Designing an antibody Fv against a DUF6429 protein

The target was a DUF6429 domain-containing protein from Pseudomonadota, and the sequence used may be just one domain of it. The site spanned strands and loops rich in aromatic and basic residues, along with a neighbouring helical surface.

Target sequence: MDPKPPVDTDRIDDAALALLLLGVWQKDPFSRALRTWKSFDWGVMNRLHEKGLIDDPVSKAKSVWLTEDGVKRAEAVFDELFRRA

Starting antibody Fv: VH: EVQLQESGPSLVKPSQTLSLTCSVTGDSITEDYWSWIRKFPGNKLEYMGYITDKGKTLYHPSLKSRISITRDTSKNQYYLQLNSVTTEDTATYYCASDRNAVWGAGTTVTVSS VL: DIVLTQSPATLSVTPGDSVSLSCRASQSVELYLHWYQQKSHESPRLLIKYTSFLQSGIPSRFSGSGSGTDFTLSINSVETEDFGMYFCQQIFSVAYTFGGGTKLEIK

A model of the two together, with the target as the first chain:
């Protein structure tokens, strides 16, 4: 019986980033950054931060900022994965 | 469950300051953005401004010379002050949670001599 | 300020009809547009945020579409509880604004 192949964490992180759009509740008034609920495992959230796609998730706040790059990528992945063709 | 309740006077004289309180239960005011919105006679809505989770404020430019939004985190309350009111400030005033998308029931303020 | 123009001002329908409410912006607001419902003697309720994201507890007969300057709120098969005022709001600029509203009323 063949073992399961390793997970693709970059694809996991993209899916999580796209789904963070569903929790968006605020836009920065001076940029395209969006504020959303923290929703995912700390491993995922830390990797998204390391990729420059969200601000530092380690804080007391229940929400996090998607950076401008994070918003752009989130929207692109959301359109690819979840919008009807 | 987040709940918001406006309180304050229902009648204010022209040139006075309108002062309203929003009391918040079910969430900490340090974890959301907290808005004031008003509805004029004739169903016209105007966004007035907000106070952030860190206590910073943003005011609608048309009001920024007269408006002040403040908070008291120990009481879990935030406040609206609108200076130098005229009859044109007669409206129903709402407080609202931006993150939870919940509004208070509103309080009607009449500005009249 | 970005002006949001809602049309029609009043829409008279029979329960069961499907309707579309228009919101047009004086300049692009991209996708930063929300829809609210306000029934008589109630506070406004958020229906849709970010053009198309239906809020929790809102029936699936409501949907939102559009981008830029032209936005639509659609209601499939209007129910009696849907009558009331509908407002769009933009949060693209620092000076958030609302549309003038559409009154949905029974014919």
């Amino acid at each position: 019986m063949d073992p399961k192949p390793p997970v693709d964490t970059d694809r996991i992180d993209d899916a999580a980033l796209a789904l963070l759009l569903l929790g968006v509740w605020q836009k920065d008034p001076f940029s395209r950054a969006l504020r959303t609920w923290k929703s995912f495992d700390w491993g995922v959230m830390n990797r998204l931060h390391e990729k420059g796609l969200i601000d530092d998730p380690v804080s007391k706040a229940k929400s996090v900022w998607l950076t401008e790059d994070g918003v752009k990528r989130a929207e692109a992945v959301f359109d690819e994965l979840f919008r009807r063709a | 469950e987040v709940q918001l309740q406006e309180s304050g006077p229902s009648l204010v004289k022209p040139s006075q300051t309108l002062s309203l309180t929003c009391s918040v239960t079910g969430d900490s005011i340090t974890e959301d953005y907290w808005s004031w919105i008003r509805k004029f006679p004739g169903n016209k809505l105007e966004y007035m401004g907000y106070i952030t989770d860190k206590g910073k404020t943003l005011y609608h430019p048309s009001l920024k010379s007269r408006i002040s939004i403040t908070r008291d985190t120990s009481k879990n309350q935030y406040y609206l002050q609108l200076n130098s009111v005229t009859t044109e400030d007669t409206a129903t005033y709402y407080c609202a949670s931006d993150r939870n998308a919940v509004w208070g029931a509103g309080t009607t303020v009449t500005v009249s001599s | 300020d970005i002006v949001l123009t809602q049309s029609p001002a009043t829409l008279s329908v029979t329960p069961g009809d499907s309707v579309s409410l228009s919101c047009r912006a004086s300049q692009s607001v991209e996708l930063y547009l929300h829809w609210y419902q306000q029934k008589s003697h109630e506070s406004p309720r958020l229906l849709i945020k970010y053009t198309s994201f239906l809020q929790s507890g809102i029936p699936s007969r409501f949907s939102g579409s559009g981008s830029g300057t032209d936005f639509t709120l659609s209601i499939n098969s209007v129910e009696t509880e849907d009558f009331g005022m509908y407002f769009c709001q933009q949060i693209f600029s620092v000076a958030y604004t609302f549309g003038g509203g559409t009154k949905l009323e029974i014919k």

Residues are numbered sequentially along each chain, not by an antibody numbering scheme. All structures and binding outcomes here were computed, and none came from an assay. Each variant was compared with the parent sequence, meaning the best design up to that point.

Variant 1. If the binder took on light-chain F92L, its engagement with the target was predicted to be impaired. F92, in CDR-L3, had hydrogen-bonded to target K27 through its backbone, which leucine could in principle also do. The variant could not be placed reliably on the target, so the contacts left the loss unexplained. F92 stayed.

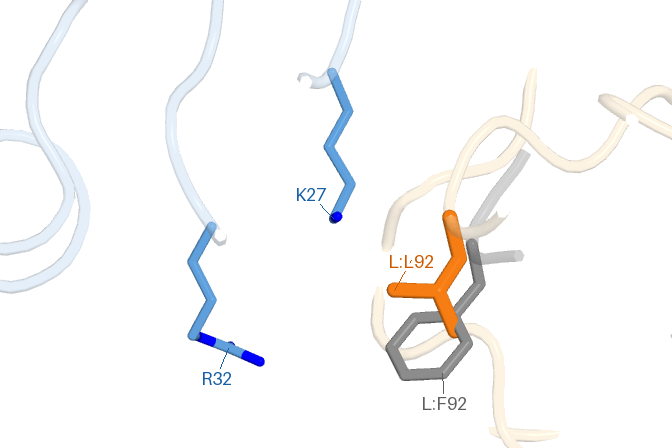
Light-chain F92L beside target K27 and R32, with the old side chain gray, the new one orange and target residues blue. These views use one predicted model apiece and draw its polar contacts as dashes; only those that persist from model to model count as bonds in the text.

Variant 2. Were the binder to take on heavy-chain K54E, the predicted result would be improved binding. Neither residue at this CDR-H2 position held a steady target contact. Elsewhere, light-chain I91 gained packing on target K27, while light-chain Y32, F92 and Y96 lost contacts with target L34, K27 and Q26, respectively. These shifts offered no clear explanation, though a more negative binder may have suited the basic site. K54E was carried forward.

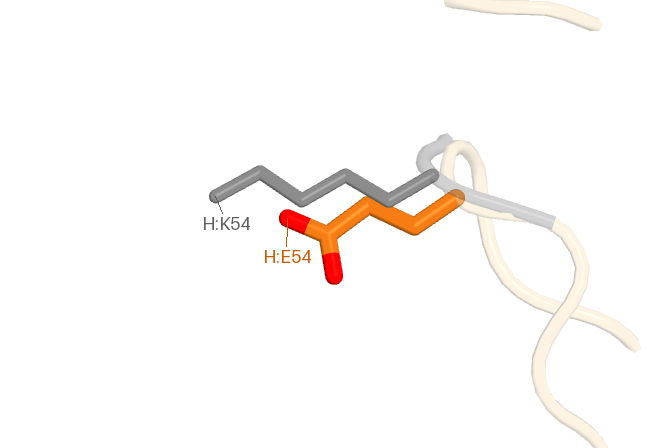
Heavy-chain K54E, with no target residue near enough to be drawn.

Variant 3. Heavy-chain Y33W + light-chain Y32F + light-chain S52R modified the binder next, and its predicted affinity rose. In CDR-H1, the larger W33 kept tyrosine's packing on target W25 and Q26 and also reached W65. In CDR-L1, F32 still lay against target K27 and added R32. In CDR-L2, R52 traded serine's hydrogen bond to target R83 for a salt bridge with D79. Light-chain Y50 also gained a hydrogen bond to the target Q26 backbone. Broader ring packing and charge pairing were both plausible contributors, but no substitution could be credited alone. All three were kept.

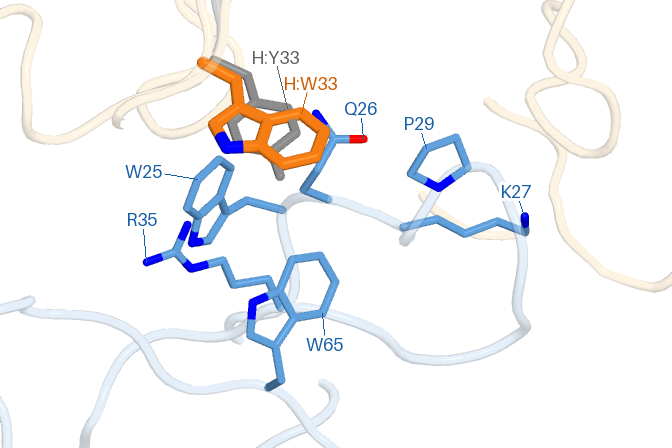
Heavy-chain Y33W among target W25, Q26, K27, P29, R35 and W65.

Variant 4. With light-chain F92Q, the modelled complex seemed about as tightly bound. Phenylalanine by now only grazed target K27 and R32, and glutamine similarly brushed K27 and P29. The ring appeared dispensable in this setting, but glutamine brought no advantage and was not adopted.

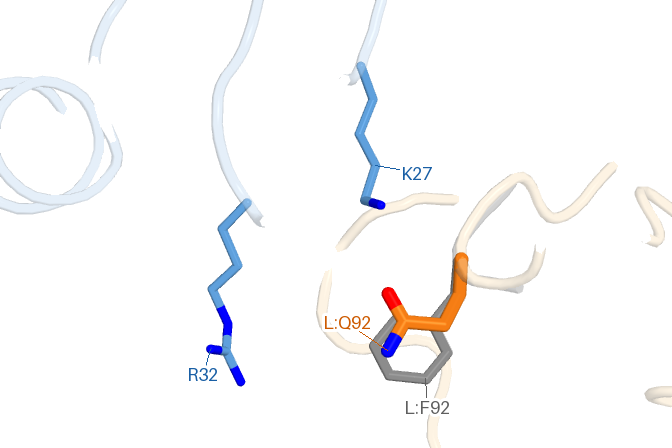
Light-chain F92Q near target K27 and R32.

Variant 5. With the parent sequence as the baseline, heavy-chain D98N raised predicted affinity. Both side chains at this CDR-H3 position packed on target W25 and hydrogen-bonded to Q26, and light-chain Y96 regained its own bond to Q26. Asparagine is nearly the same shape as aspartate but neutral, so it may have been cheaper to shield from water beside the tryptophan ring. D98N joined the parent sequence.

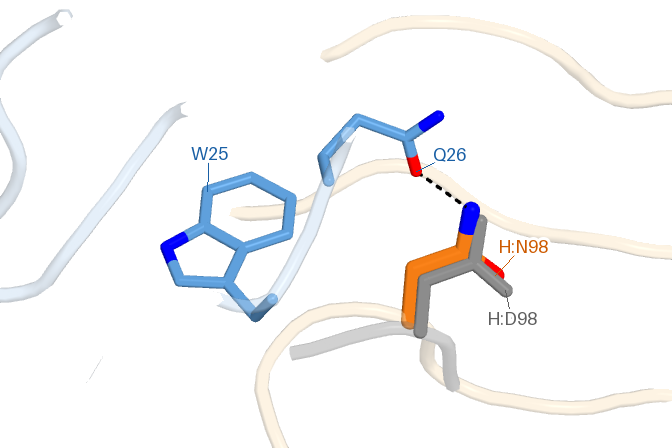
Heavy-chain D98N beside target W25 and Q26.

Variant 6. If the binder took on light-chain F53M + I91L + Y96L, its engagement was expected to weaken. F53, in CDR-L2, had covered a hydrophobic patch of target L21, L22 and F78, whereas methionine reached only L21. In CDR-L3, L91 merely skimmed target K27, and L96 had no hydroxyl to bond with Q26. Contact thinned at every changed position, so the cost could not be assigned to one. The variant was dropped.

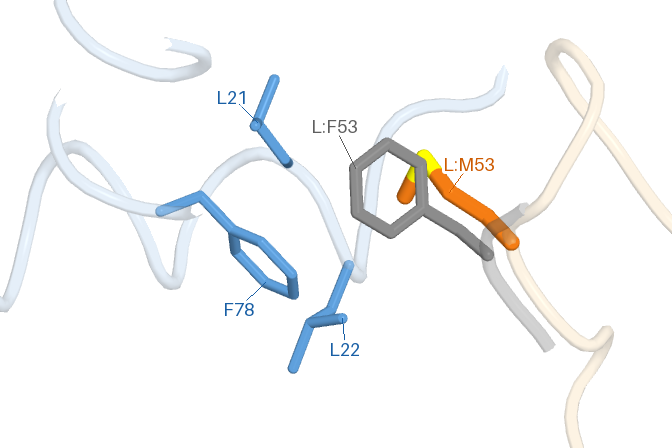
Light-chain F53M against target L21, L22 and F78.

Variant 7. Were the binder to take on heavy-chain N98H + light-chain R52H + light-chain Y96K, the computed result would be a large loss of binding. H98 preserved asparagine's contacts with target W25 and Q26. The shorter, mostly neutral H52 lost arginine's salt bridge with target D79 and its packing on F78, while K96 no longer bonded to Q26. Light-chain F32 also shifted from target R32 to L34. The light-chain substitutions were the likelier culprits, though neither was isolated. Nothing was retained.

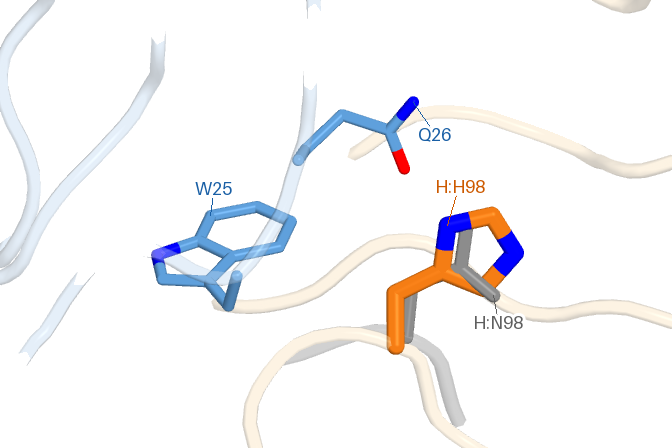
Heavy-chain N98H beside target W25 and Q26.

Variant 8. The binder was then modified through heavy-chain Y50K + light-chain F32Y + light-chain Y50K, and its predicted affinity fell steeply. In the parent sequence, heavy-chain Y50 had grazed target Q26 and P29, light-chain F32 had packed on K27 and R32, and light-chain Y50 on L34. No dependable binding arrangement emerged for the variant. Replacing rings with lysines near a basic surface may have combined lost packing with repulsion, but there were no new contacts to check this against. The parent sequence stood.

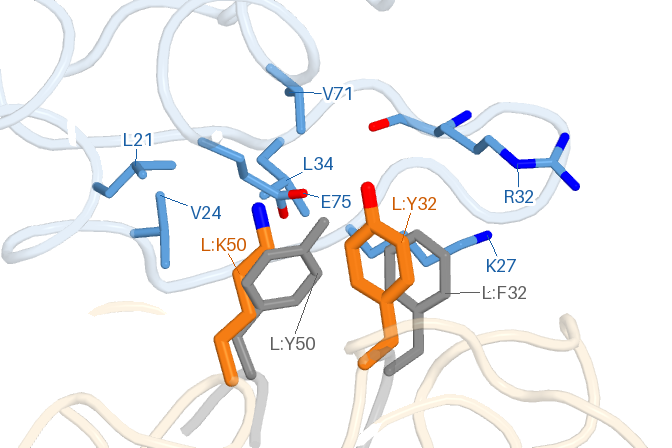
Light-chain Y50K + F32Y, laid onto the earlier design's pose, with target L21, V24, K27, R32, L34, V71 and E75.

Variant 9. With heavy-chain R99E, the complex seemed about as tightly bound in the model. Arginine in CDR-H3 had packed on target W25 and W37 while sitting close to the like-charged K62. Glutamate kept that packing, removed the like-charge pairing and hydrogen-bonded to W37. That this brought no gain suggested that the sign of the charge mattered little here. R99 remained.

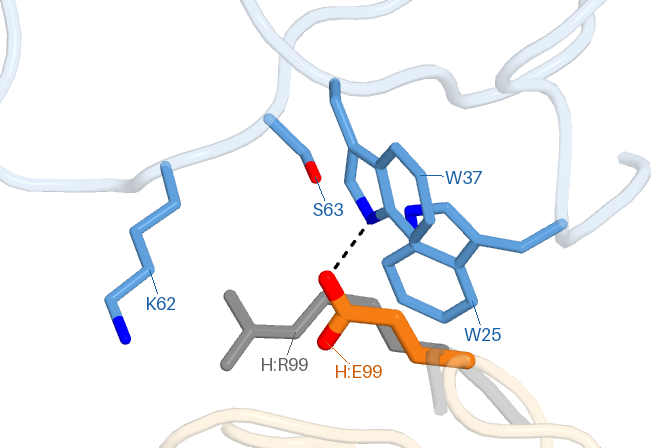
Heavy-chain R99E among target W25, W37, K62 and S63.

Variant 10. Against the parent sequence, which now included heavy-chain N98, a repeat of light-chain F92Q kept predicted affinity near baseline. Slight contact with target K27 and R32 became slight contact with K27 alone, again suggesting a peripheral position. F92 was left in place.

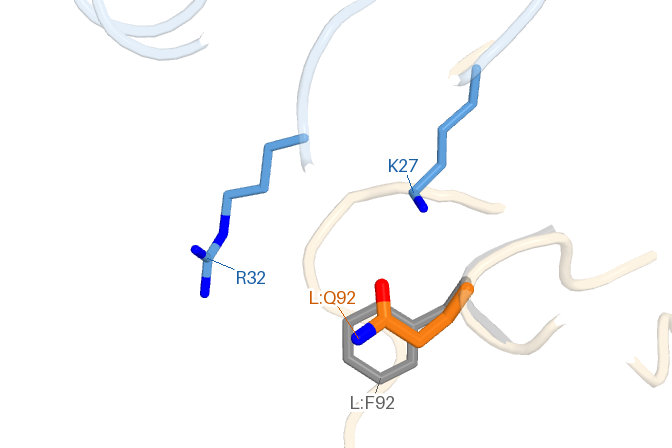
Light-chain F92Q alongside target K27 and R32.

Variant 11. If the binder took on light-chain I91V, its engagement was predicted to be roughly preserved. Isoleucine had packed on target K27, and valine, a carbon smaller, only just reached it. That packing seemed to be worth little alone. The substitution was not kept.

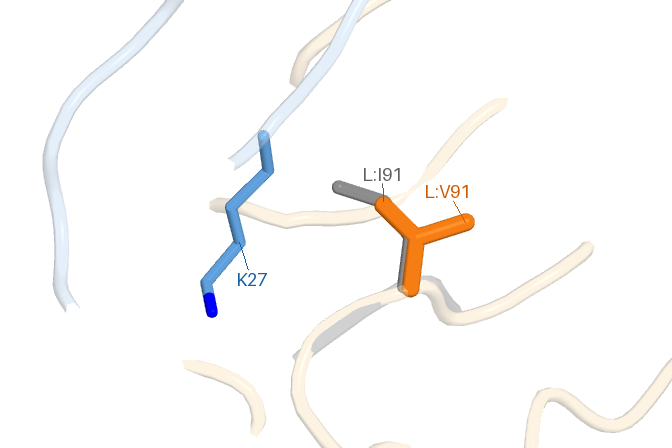
Light-chain I91V next to target K27.

Variant 12. Were the binder to take on heavy-chain D32E, the expected result would be essentially no change in binding. Both acids at this CDR-H1 position made only glancing contact with target W25, so the added length found no new partner. D32 stayed.

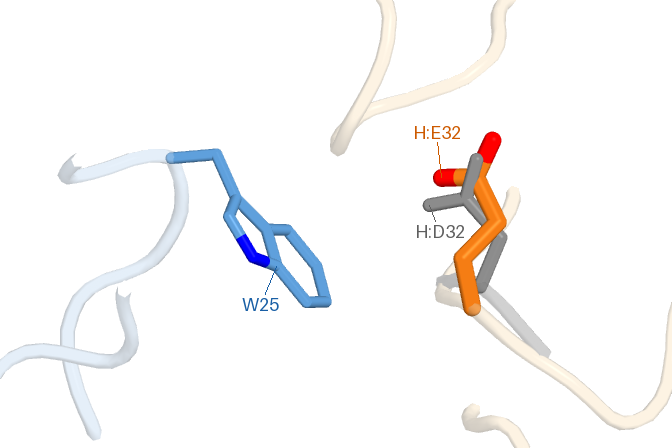
Heavy-chain D32E near target W25.

Variant 13. Light-chain L31P modified the binder next, and its predicted affinity held about steady. Leucine in CDR-L1 had brushed target E75, and proline brushed both E75 and R32. Neighbouring light-chain E30 lost its salt bridge with target R32, perhaps because proline constrained the loop, yet there was no evident net cost. The parent sequence was unchanged.

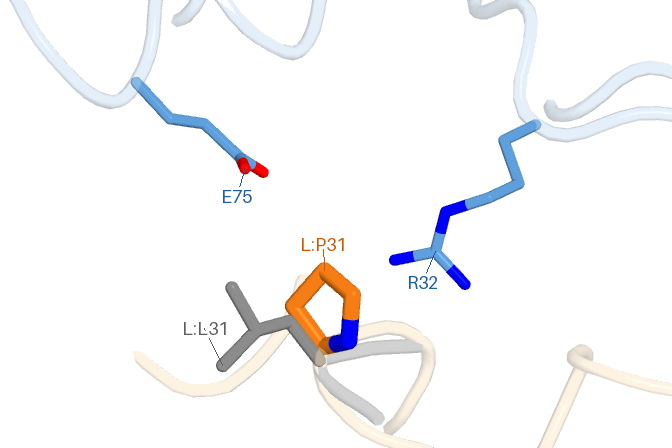
Light-chain L31P with target R32 and E75.

Variant 14. With heavy-chain D32S + heavy-chain W33Y + light-chain Y96R, the modelled complex seemed far more loosely bound. S32 remained marginal, grazing target W25 and W37. Y33 kept W25 and Q26 and met R35, but gave up tryptophan's packing on target P29 and W65. R96 lost the bond to target Q26. Elsewhere, light-chain F32 gained packing on target L34, and light-chain R52 came near the like-charged target R83. Reduced ring coverage and added positive charge may both have hurt. The variant was discarded.

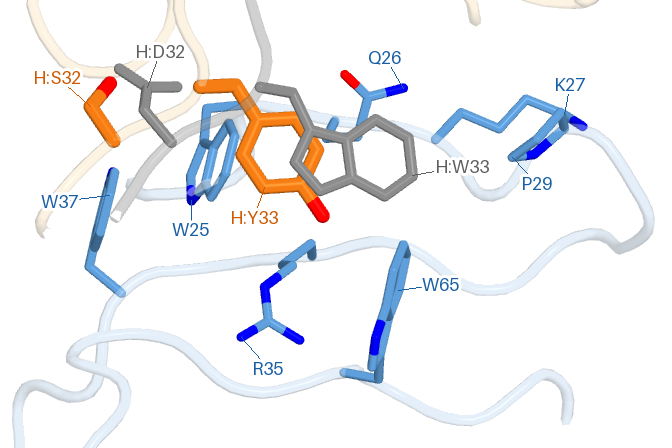
Heavy-chain W33Y + D32S among target W25, Q26, K27, P29, R35, W37 and W65.

Variant 15. Relative to the parent sequence, heavy-chain Y50E + light-chain L31N + light-chain F53W lowered predicted affinity. E50 grazed target Q26 and P29 as tyrosine had, N31 gained a hydrogen bond to E75, and W53 still covered L21, L22 and F78. The losses lay elsewhere: heavy-chain N98 stopped packing on target W25, and light-chain K49 and Y96 lost their bonds to the target L22 backbone and Q26. The interface may have shifted, though the responsible substitution was unclear. None was kept.

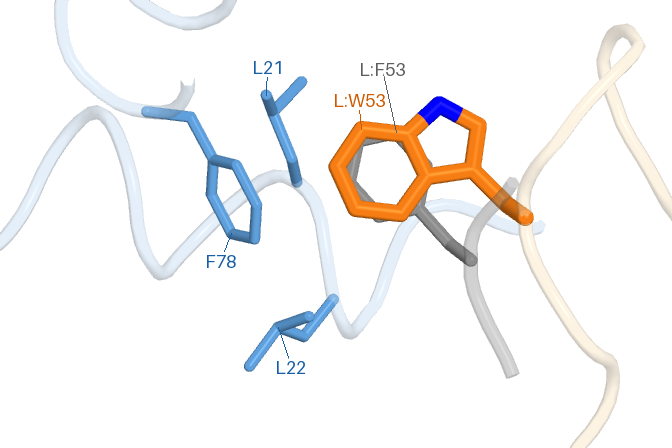
Light-chain F53W against target L21, L22 and F78.

The best design overall was variant 5, carrying heavy-chain Y33W + K54E + D98N and light-chain Y32F + S52R. It was predicted to bind far better than the starting Fv, with moderate confidence in the modelled interface.

Final sequence: VH: EVQLQESGPSLVKPSQTLSLTCSVTGDSITEDWWSWIRKFPGNKLEYMGYITDEGKTLYHPSLKSRISITRDTSKNQYYLQLNSVTTEDTATYYCASNRNAVWGAGTTVTVSS VL: DIVLTQSPATLSVTPGDSVSLSCRASQSVELFLHWYQQKSHESPRLLIKYTRFLQSGIPSRFSGSGSGTDFTLSINSVETEDFGMYFCQQIFSVAYTFGGGTKLEIK

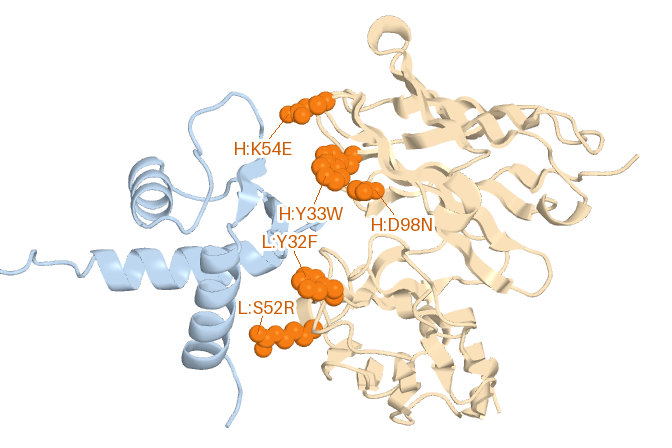
The final complex, with the target pale blue, the binder pale orange and side chains that differ from the start as orange spheres.

For this target, the predictions favored an interface centred on its W25 and Q26, met by a broad ring at heavy-chain 33, a neutral amide at heavy-chain 98 and a hydrogen-bonding tyrosine at light-chain 96. They also favored light-chain phenylalanines at 32, against target K27 and R32, and at 53, on the helical hydrophobic patch, plus an arginine at light-chain 52 reaching target D79. Only heavy-chain N98 and the non-contacting heavy-chain E54 showed their benefit in isolation.

Supporting contacts came from heavy-chain D53 pairing with target R35, light-chain K49 bonding to the target backbone, light-chain Y50 on target L34, and the aliphatic heavy-chain L58 and light-chain V94 on target P29 and F30. Heavy-chain 32 and 99 and light-chain 31 and 91 tolerated the single substitutions tried, while light-chain 92 accepted glutamine but, in the starting design, not leucine. Above all, the predictions argued against trading interface tyrosines for lysine or arginine, a feature of every steep decline, though always alongside other substitutions.